The target is a DUF1330 domain-containing protein from Alphaproteobacteria, possibly a single domain of it. The site is a mostly helical surface with a strand along one edge, and the binder is a 92-residue minibinder. Nothing here rests on measured binding; every structure and effect is predicted.

Target sequence: MAKGYMVVHLNVTDPEQFERYREKVPATIAKYGGRYLVRGGAMETMEGDELPPRTVMLEFDSVEQAKAWYTSPEYQEIIGLRLGASTGQAQIVEGID

Starting binder sequence: MSLKEEVLEIGEEIIALIKEILENYPDMSKTDRQQLKQMLRYVKFLYNLVKEGIPIHAPLSILLKDFKFIKNTVKKILKRAKKAKKKKKKKQ

Computed backbone of the complex, before any changes:
């Protein structure tokens, strides 16, 4: 079964509120079997327009598990902190394996 | 009114309000415009799952609380957008 990936590019607009989100979100990811591949690491733009500067990449056992996390009670309780403290984009992407 | 009906009603209100702001307030800040677009896609996604009866793991009471928070955020953005429109109109 192919892995599921959550790929996020964010511009943090309220750092204090975003930090409250950042403290809570790892436990929700772990509960659903996810792991961080990238968590705000340094980014260099190689081509095209710059993306929002904070990149997060999560790996789950499947797209279905990534969606289960995203719609979970645990994550839904805190997603408002992120949505109110940042702008950006997030996609769930099917892997090759 | 059931929780499902409440979630769907407030979801429809949020979607309509965001679309109205995006259409009628082009002078809003880039940050506010991006935040509205992000919230629009998010609310549409959850609204469609609830409307179609597709099971989600979060109880509807959590979704309702989430949508109320988002509606309040959208209202704050509208207030800023109205001020921006007034300032541009007076400048002319």
């Amino acid at each position: 079964m192919a892995k599921g990936y959550m790929v996020v590019h964010l511009n943090v607009t309220d750092p204090e509120q975003f930090e409250r989100y950042r403290e809570k979100v790892p436990a929700t990811i772990a509960k659903y079997g996810g792991r961080y591949l990238v968590r705000g690491g340094a980014m260099e733009t190689m081509e095209g327009d710059e993306l929002p500067p904070r990149t997060v990449m999560l790996e789950f056992d499947s797209v279905e598990q990534a969606k289960a996390w995203y719609t979970s009670p645990e994550y839904q309780e805190i997603i408002g902190l992120r949505l109110g403290a940042s702008t950006g984009q997030a996609q769930i992407v099917e892997g090759i394996d | 009114m059931s929780l499902k009906e409440e979630v769907l009603e407030i979801g429809e209100e949020i979607i309509a309000l965001i679309k109205e702001i995006l259409e009628n307030y082009p002078d809003m800040s880039k940050t506010d415009r991006q935040q509205l677009k992000q919230m629009l896609r998010y609310v549409k996604f959850l609204y469609n799952l609830v409307k179609e009866g597709i099971p989600i793991h979060a109880p509807l009471s959590i979704l309702l609380k989430d949508f109320k928070f988002i509606k309040n955020t959208v209202k704050k953005i509208l207030k800023r957008a109205k001020k921006a429109k007034k300032k541009k109109k007076k400048k002319q």

The site runs from target Tyr70 and Thr71, past Pro73, Gln76 and Leu83, to Thr87 on the strand. The binder meets it with its second and third helices and the loop between them. Each variant makes one substitution in the best design so far and is compared with that design.

## Variant 1: A58Q

A58Q in the binder is expected to lower affinity for the target. Ala58, in the loop, forms a backbone-to-backbone hydrogen bond with target Thr71 and sits against Pro73 and Gln76. With glutamine, the complex cannot be modelled reliably. Backbones this close probably leave little room for a longer side chain, and alanine stays.

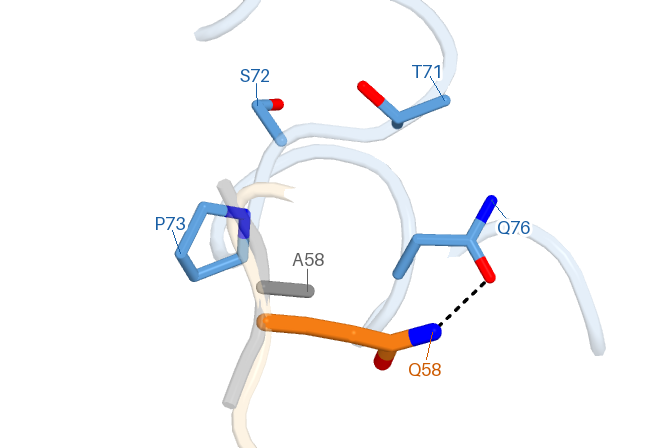
A58Q beside target Thr71, Ser72, Pro73 and Gln76, with the old side chain gray, the new one orange and target residues blue. Here and below, any dashes link polar atoms that lie close in one sampled model; the discussion ignores those that don't recur across predictions.

## Variant 2: I56V

With I56V, the predicted interaction is essentially undisturbed. Ile56, in the same loop, rests on target Thr71, while valine, one carbon shorter, only grazes it. That bit of packing seems to contribute little, but nothing is gained either, so isoleucine remains.

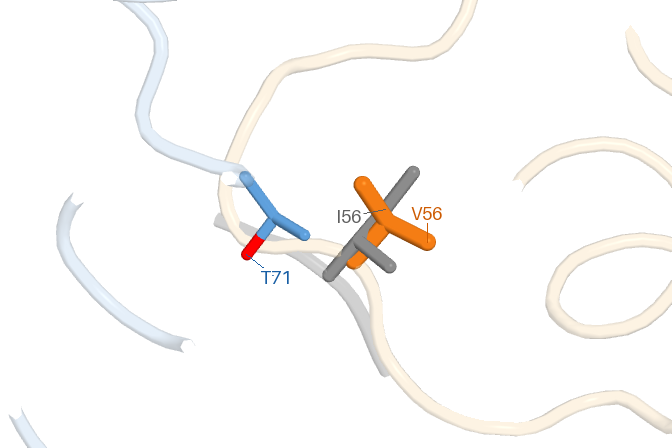
I56V next to target Thr71.

## Variant 3: Q34K

The Q34K variant's modelled grip on the target is no tighter or looser than before. Gln34, on the second helix, lies against target Thr87, and lysine does the same. Both have a methylene stretch that can lean on a threonine, and the new positive charge finds no partner. The substitution is not kept.

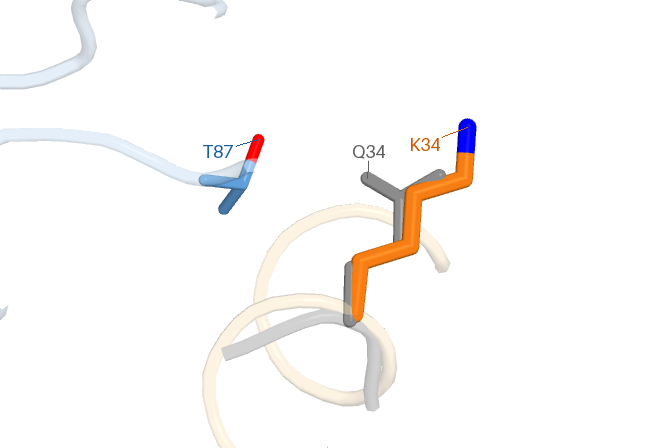
Q34K next to target Thr87.

## Variant 4: L46K

L46K is expected to weaken binding. Leu46, on the second helix, only brushes target Thr71 and Gln76, yet with lysine there is no dependable binding arrangement. Such light contacts hardly account for that. Perhaps the leucine supports the binder's own packing, or a charge is costly in this sheltered spot. Leucine stays.

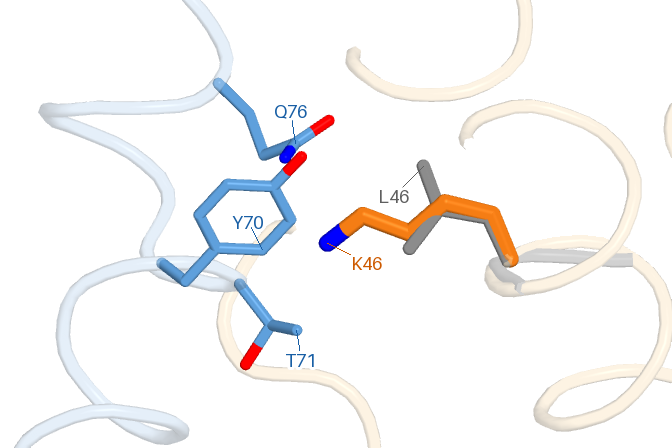
L46K near target Tyr70, Thr71 and Gln76, with the variant laid onto the earlier design's pose.

## Variant 5: T73I

Due to T73I, the predicted interaction is reinforced. The binder's Thr73, on the third helix, has no consistent contact with the target, and isoleucine just reaches target Gly84. A nonpolar side chain can cover the backbone that a glycine leaves exposed, and isoleucine also suits a helix better than threonine. Either might contribute, since the contact alone is slim. T73I is carried forward.

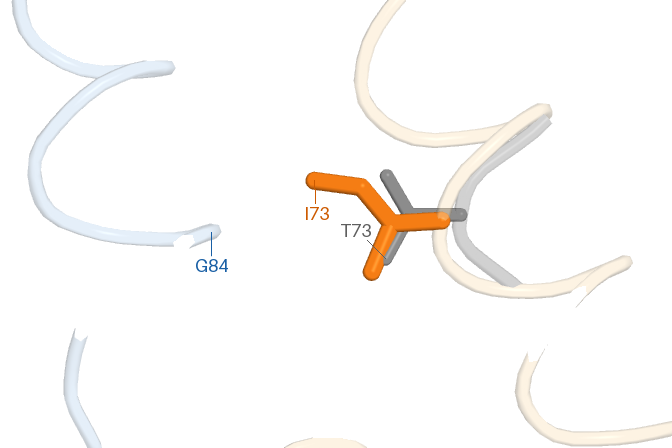
T73I near target Gly84.

## Variant 6: I62V

The I62V variant is predicted to hold the target about as tightly as before. Ile62, on the third helix, lies across target Pro73 and Gln76; valine retains only Gln76. Elsewhere, binder Gln35 gains a hydrogen bond to the target's Gly84 backbone, Phe69 meets Leu81, and Ile73 settles onto Gly84. These gains may offset the loss. Ile62 is retained.

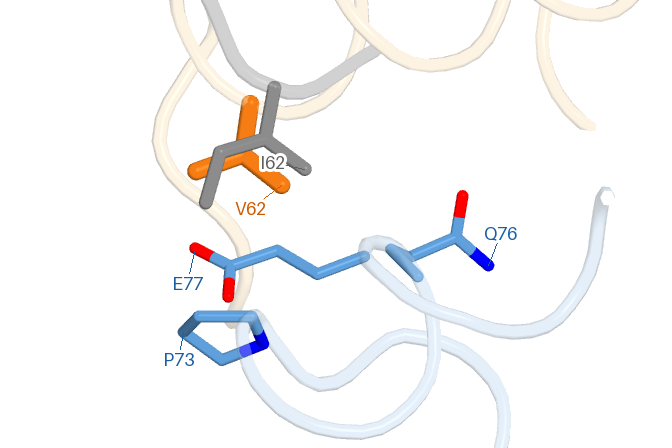
I62V beside target Pro73, Gln76 and Glu77.

## Variant 7: K91N

K91N is expected to leave affinity for the target intact. The position lies at the lysine-rich end of the third helix, where neither residue engages the target consistently. One charge fewer out here seems immaterial, and the substitution is dropped.

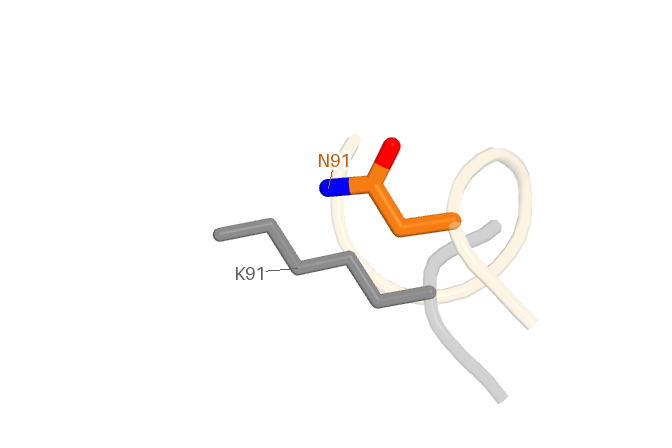
K91N, with no target residue close enough to be drawn.

## Variant 8: Q35E

Due to Q35E, the predicted interaction is severely undermined. Gln35, on the second helix, hydrogen-bonds to the backbone of target Leu83 and rests on Thr87. Glutamate yields no trustworthy model of the complex. Near the end of a target helix, the glutamine amide probably donates to an exposed carbonyl. Glutamate has nearly the same shape but cannot donate, and would point a negative charge at that oxygen. Glutamine stays.

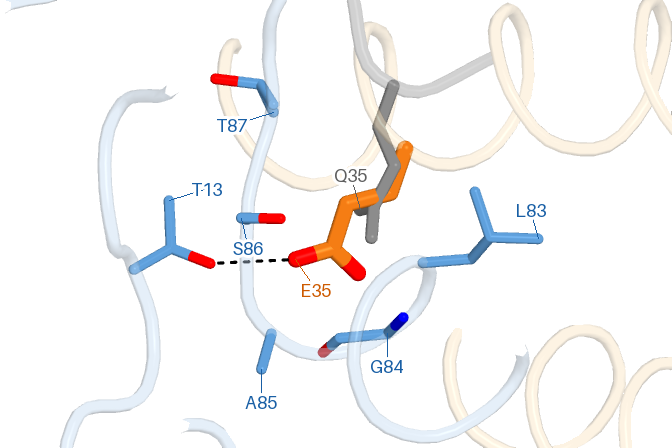
Q35E beside target Thr13 and the stretch from Leu83 to Thr87.

## Variant 9: H57E

The H57E variant's predicted grip is tighter than before. His57, in the loop, leans on target Ala68. Glutamate instead hydrogen-bonds to Tyr32 and lies against both that residue and Pro73. A carboxylate is a good acceptor for a tyrosine hydroxyl, which plausibly helps secure the loop. H57E joins T73I in the best design so far.

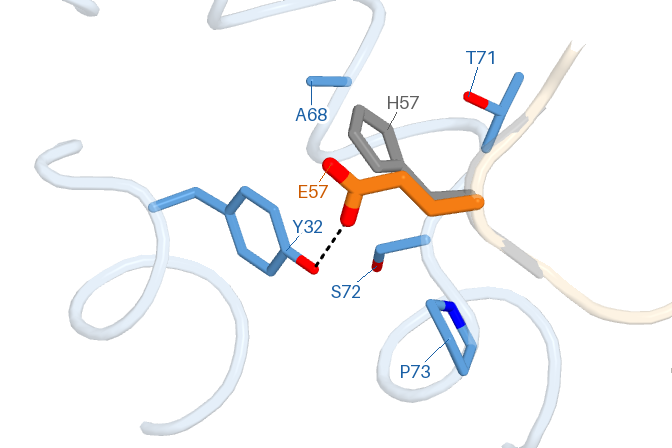
H57E among target Tyr32, Ala68, Thr71, Ser72 and Pro73.

## Variant 10: Q34D

Q34D is expected to raise affinity for the target. Aspartate sits against target Thr87 just as glutamine and lysine do, so the contacts don't explain the gain. A shorter side chain has less freedom to lose on binding, and a negative charge early in the binder's second helix may stabilize it, but both ideas are conjecture. Q34D is carried forward.

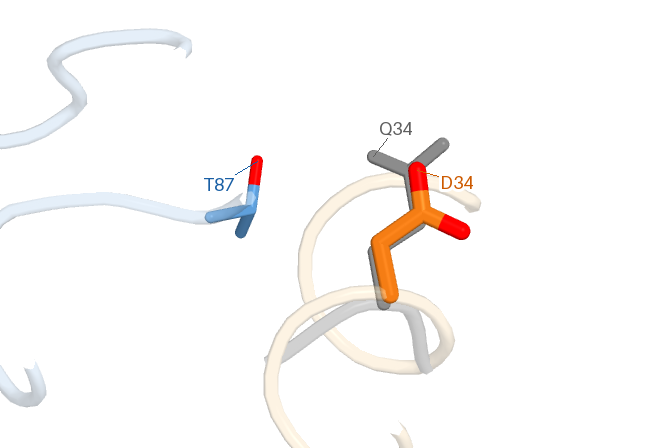
Q34D next to target Thr87.

## Variant 11: F69L

With F69L, the modelled interaction is strengthened. Phe69, on the third helix, covers target Gly80, and leucine keeps that contact. Binder Tyr42 now also packs against Gln76, its hydrogen-bond partner. The smaller leucine may fit the flat patch over the glycine more comfortably and let the helices settle together. F69L is adopted.

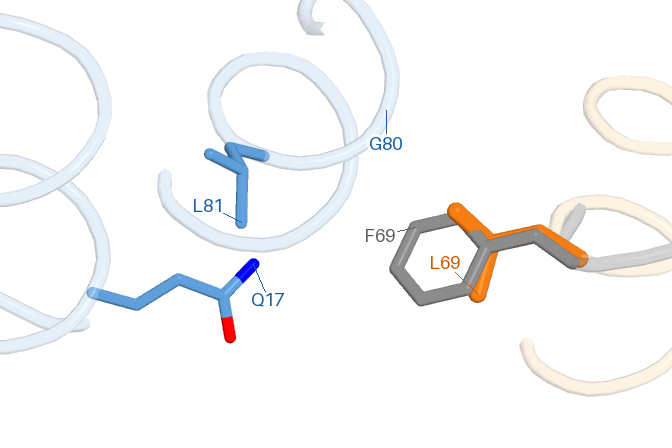
F69L near target Gln17, Gly80 and Leu81.

## Variant 12: I62T

The I62T variant's computed grip is much the same as before. Like valine, threonine keeps the contact with target Gln76 and gives up Pro73, this time with no gains elsewhere. The position apparently accepts a smaller branched side chain, polar or not. Isoleucine remains.

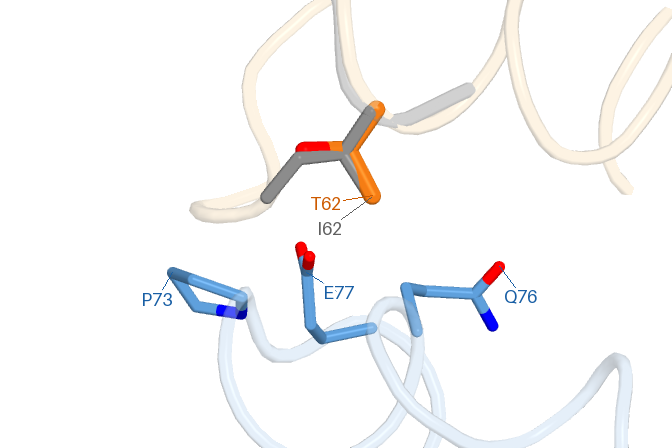
I62T beside target Pro73, Gln76 and Glu77.

## Variant 13: E57F

E57F is expected to lower affinity. Glu57 hydrogen-bonds to target Tyr32 and touches Pro73; phenylalanine lies against Tyr32 and Ala68 and loses both original interactions. Histidine also sits toward Ala68 and fares worse than glutamate, suggesting that this spot suits a flexible, acidic side chain more than a ring. Glutamate stays.

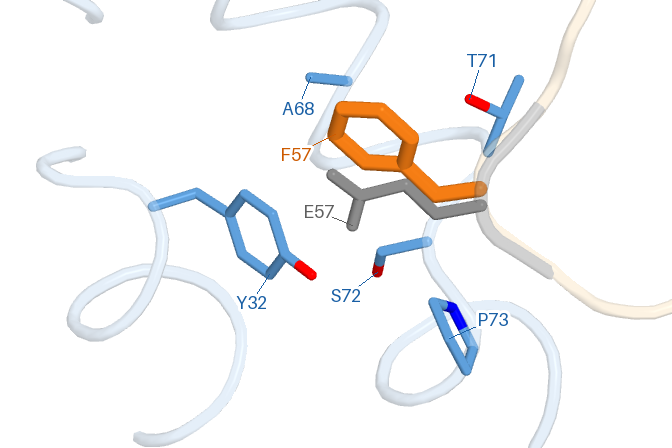
E57F among target Tyr32, Ala68, Thr71, Ser72 and Pro73.

## Variant 14: Q35L

Due to Q35L, the predicted interaction is greatly weakened. Leucine still rests on target Thr87 but cannot hydrogen-bond to the Leu83 backbone. Binder Asp34 also loses touch with Thr87, and a new hydrogen bond from binder Gln38 to the target's Gly88 backbone does not compensate. Leucine and glutamate both lack a side-chain donor, the likeliest common cause of their large losses. Gln35 is retained.

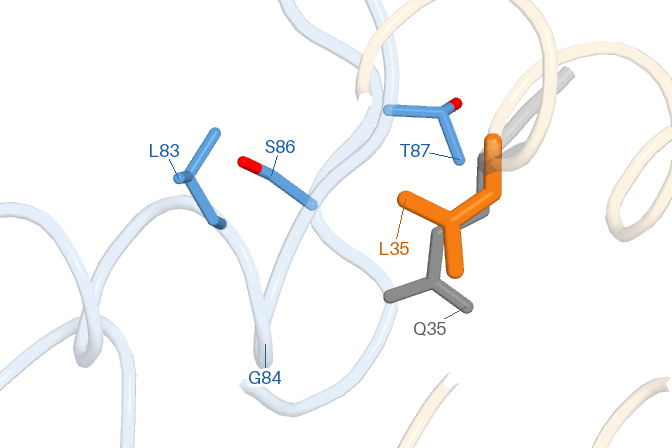
Q35L beside target Leu83, Gly84, Ser86 and Thr87.

## Variant 15: L22K

The L22K variant is predicted to grip neither more nor less tightly. Position 22 is on the first helix, where neither leucine nor lysine makes lasting contact with the target. The added charge seems harmless this far from the interface, but the substitution is not kept.

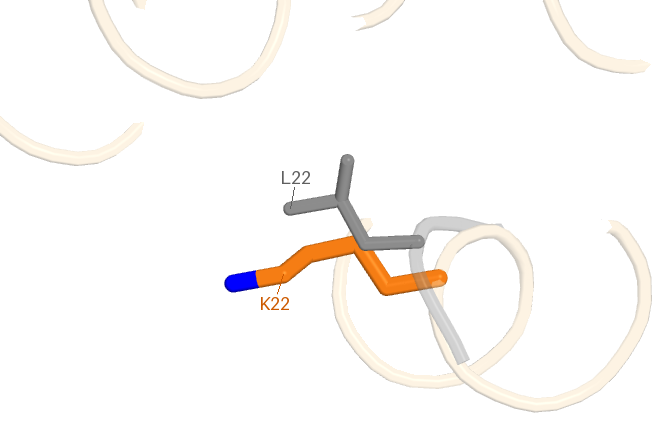
L22K, with no target residue near enough to be shown.

## Variant 16: Q38F

Q38F is expected to reduce affinity for the target. Gln38, on the second helix, lies against target Leu83 and Thr87. Phenylalanine keeps those and also reaches Leu10, Ser86 and Gly88, so wider contact is no guarantee of a better fit. The ring may crowd the strand or bury polar backbone groups without offering them a partner. Glutamine stays.

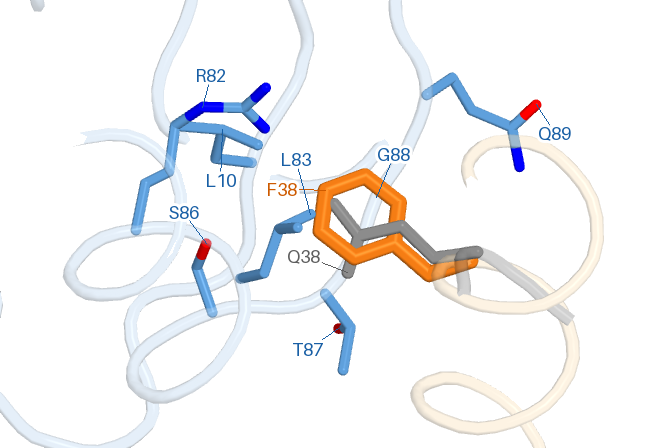
Q38F among target Leu10, Arg82, Leu83 and the stretch from Ser86 to Gln89.

## Variant 17: D66A

With D66A, the predicted interaction is about as strong as before. Asp66, on the third helix, skims target Gln76 and Ile79; alanine skims only Gln76. Elsewhere, binder Gln35 adds a hydrogen bond to the target's Gly84 backbone, and Phe45 leaves Thr71. Binder Glu57 shifts onto Ala68 and Ser72, losing Pro73 and its hydrogen bond to Tyr32, so that bond appears replaceable. Aspartate is retained.

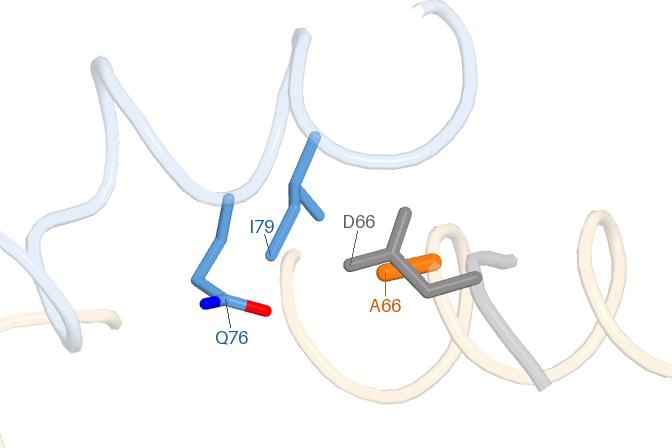
D66A near target Gln76 and Ile79.

## Variant 18: Y42V

The Y42V variant's modelled grip is no tighter or looser than before. Tyr42, on the second helix, spans target Tyr70, Gln76, Ile79 and Leu83 and hydrogen-bonds to Gln76. Valine keeps only Leu83. Binder Leu46 now packs against Gln76 and Ile70 against Leu83, so neighbours may be making up for the missing ring. Tyrosine stays.

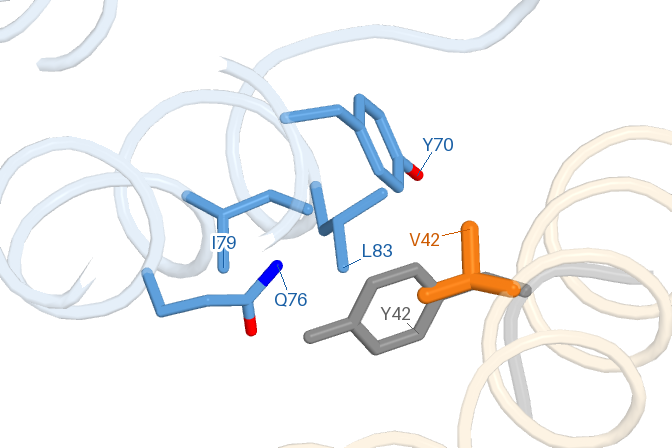
Y42V beside target Tyr70, Gln76, Ile79 and Leu83.

## The final design and what the target wants

The best design overall carries Q34D+H57E+F69L+T73I. It is predicted to bind far better than the starting design, and its interface is modelled with confidence.

Final binder sequence: MSLKEEVLEIGEEIIALIKEILENYPDMSKTDRDQLKQMLRYVKFLYNLVKEGIPIEAPLSILLKDFKLIKNIVKKILKRAKKAKKKKKKKQ

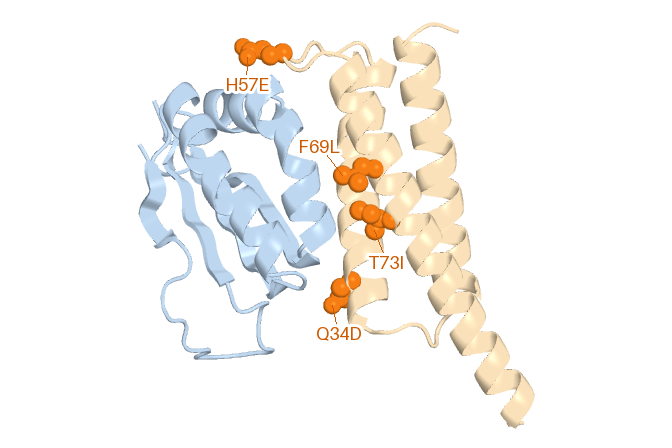
The whole final complex, with the target pale blue, the binder pale orange and the side chains that differ from the start as orange spheres.

The predictions favor a binder held at both ends of the site. At one end, binder Gln35 bonds to the target's Leu83 backbone and appears to need its donor amide. Beside it, over Thr87, aspartate is preferred at position 34, and glutamine over phenylalanine at 38. At the other end, a small Ala58 lets the binder's loop pair with the Thr71 backbone, with Glu57 reaching toward Tyr32.

Between these ends, the predictions favor moderately sized nonpolar side chains: binder Leu69 over target Gly80, Ile73 near Gly84, and Leu46 near Thr71 and Gln76. Binder Met39 against Leu83 and a salt bridge from Lys65 to Glu77 also feature in the final model, though neither is tested. Positions 42, 56, 62 and 66 each tolerate a smaller residue, even Tyr42 with its broad footprint.

The changes to avoid, on these predictions, are a longer side chain at 58, lysine at 46, an aromatic ring at 38 or 57 and, above all, loss of the hydrogen-bond donor at 35.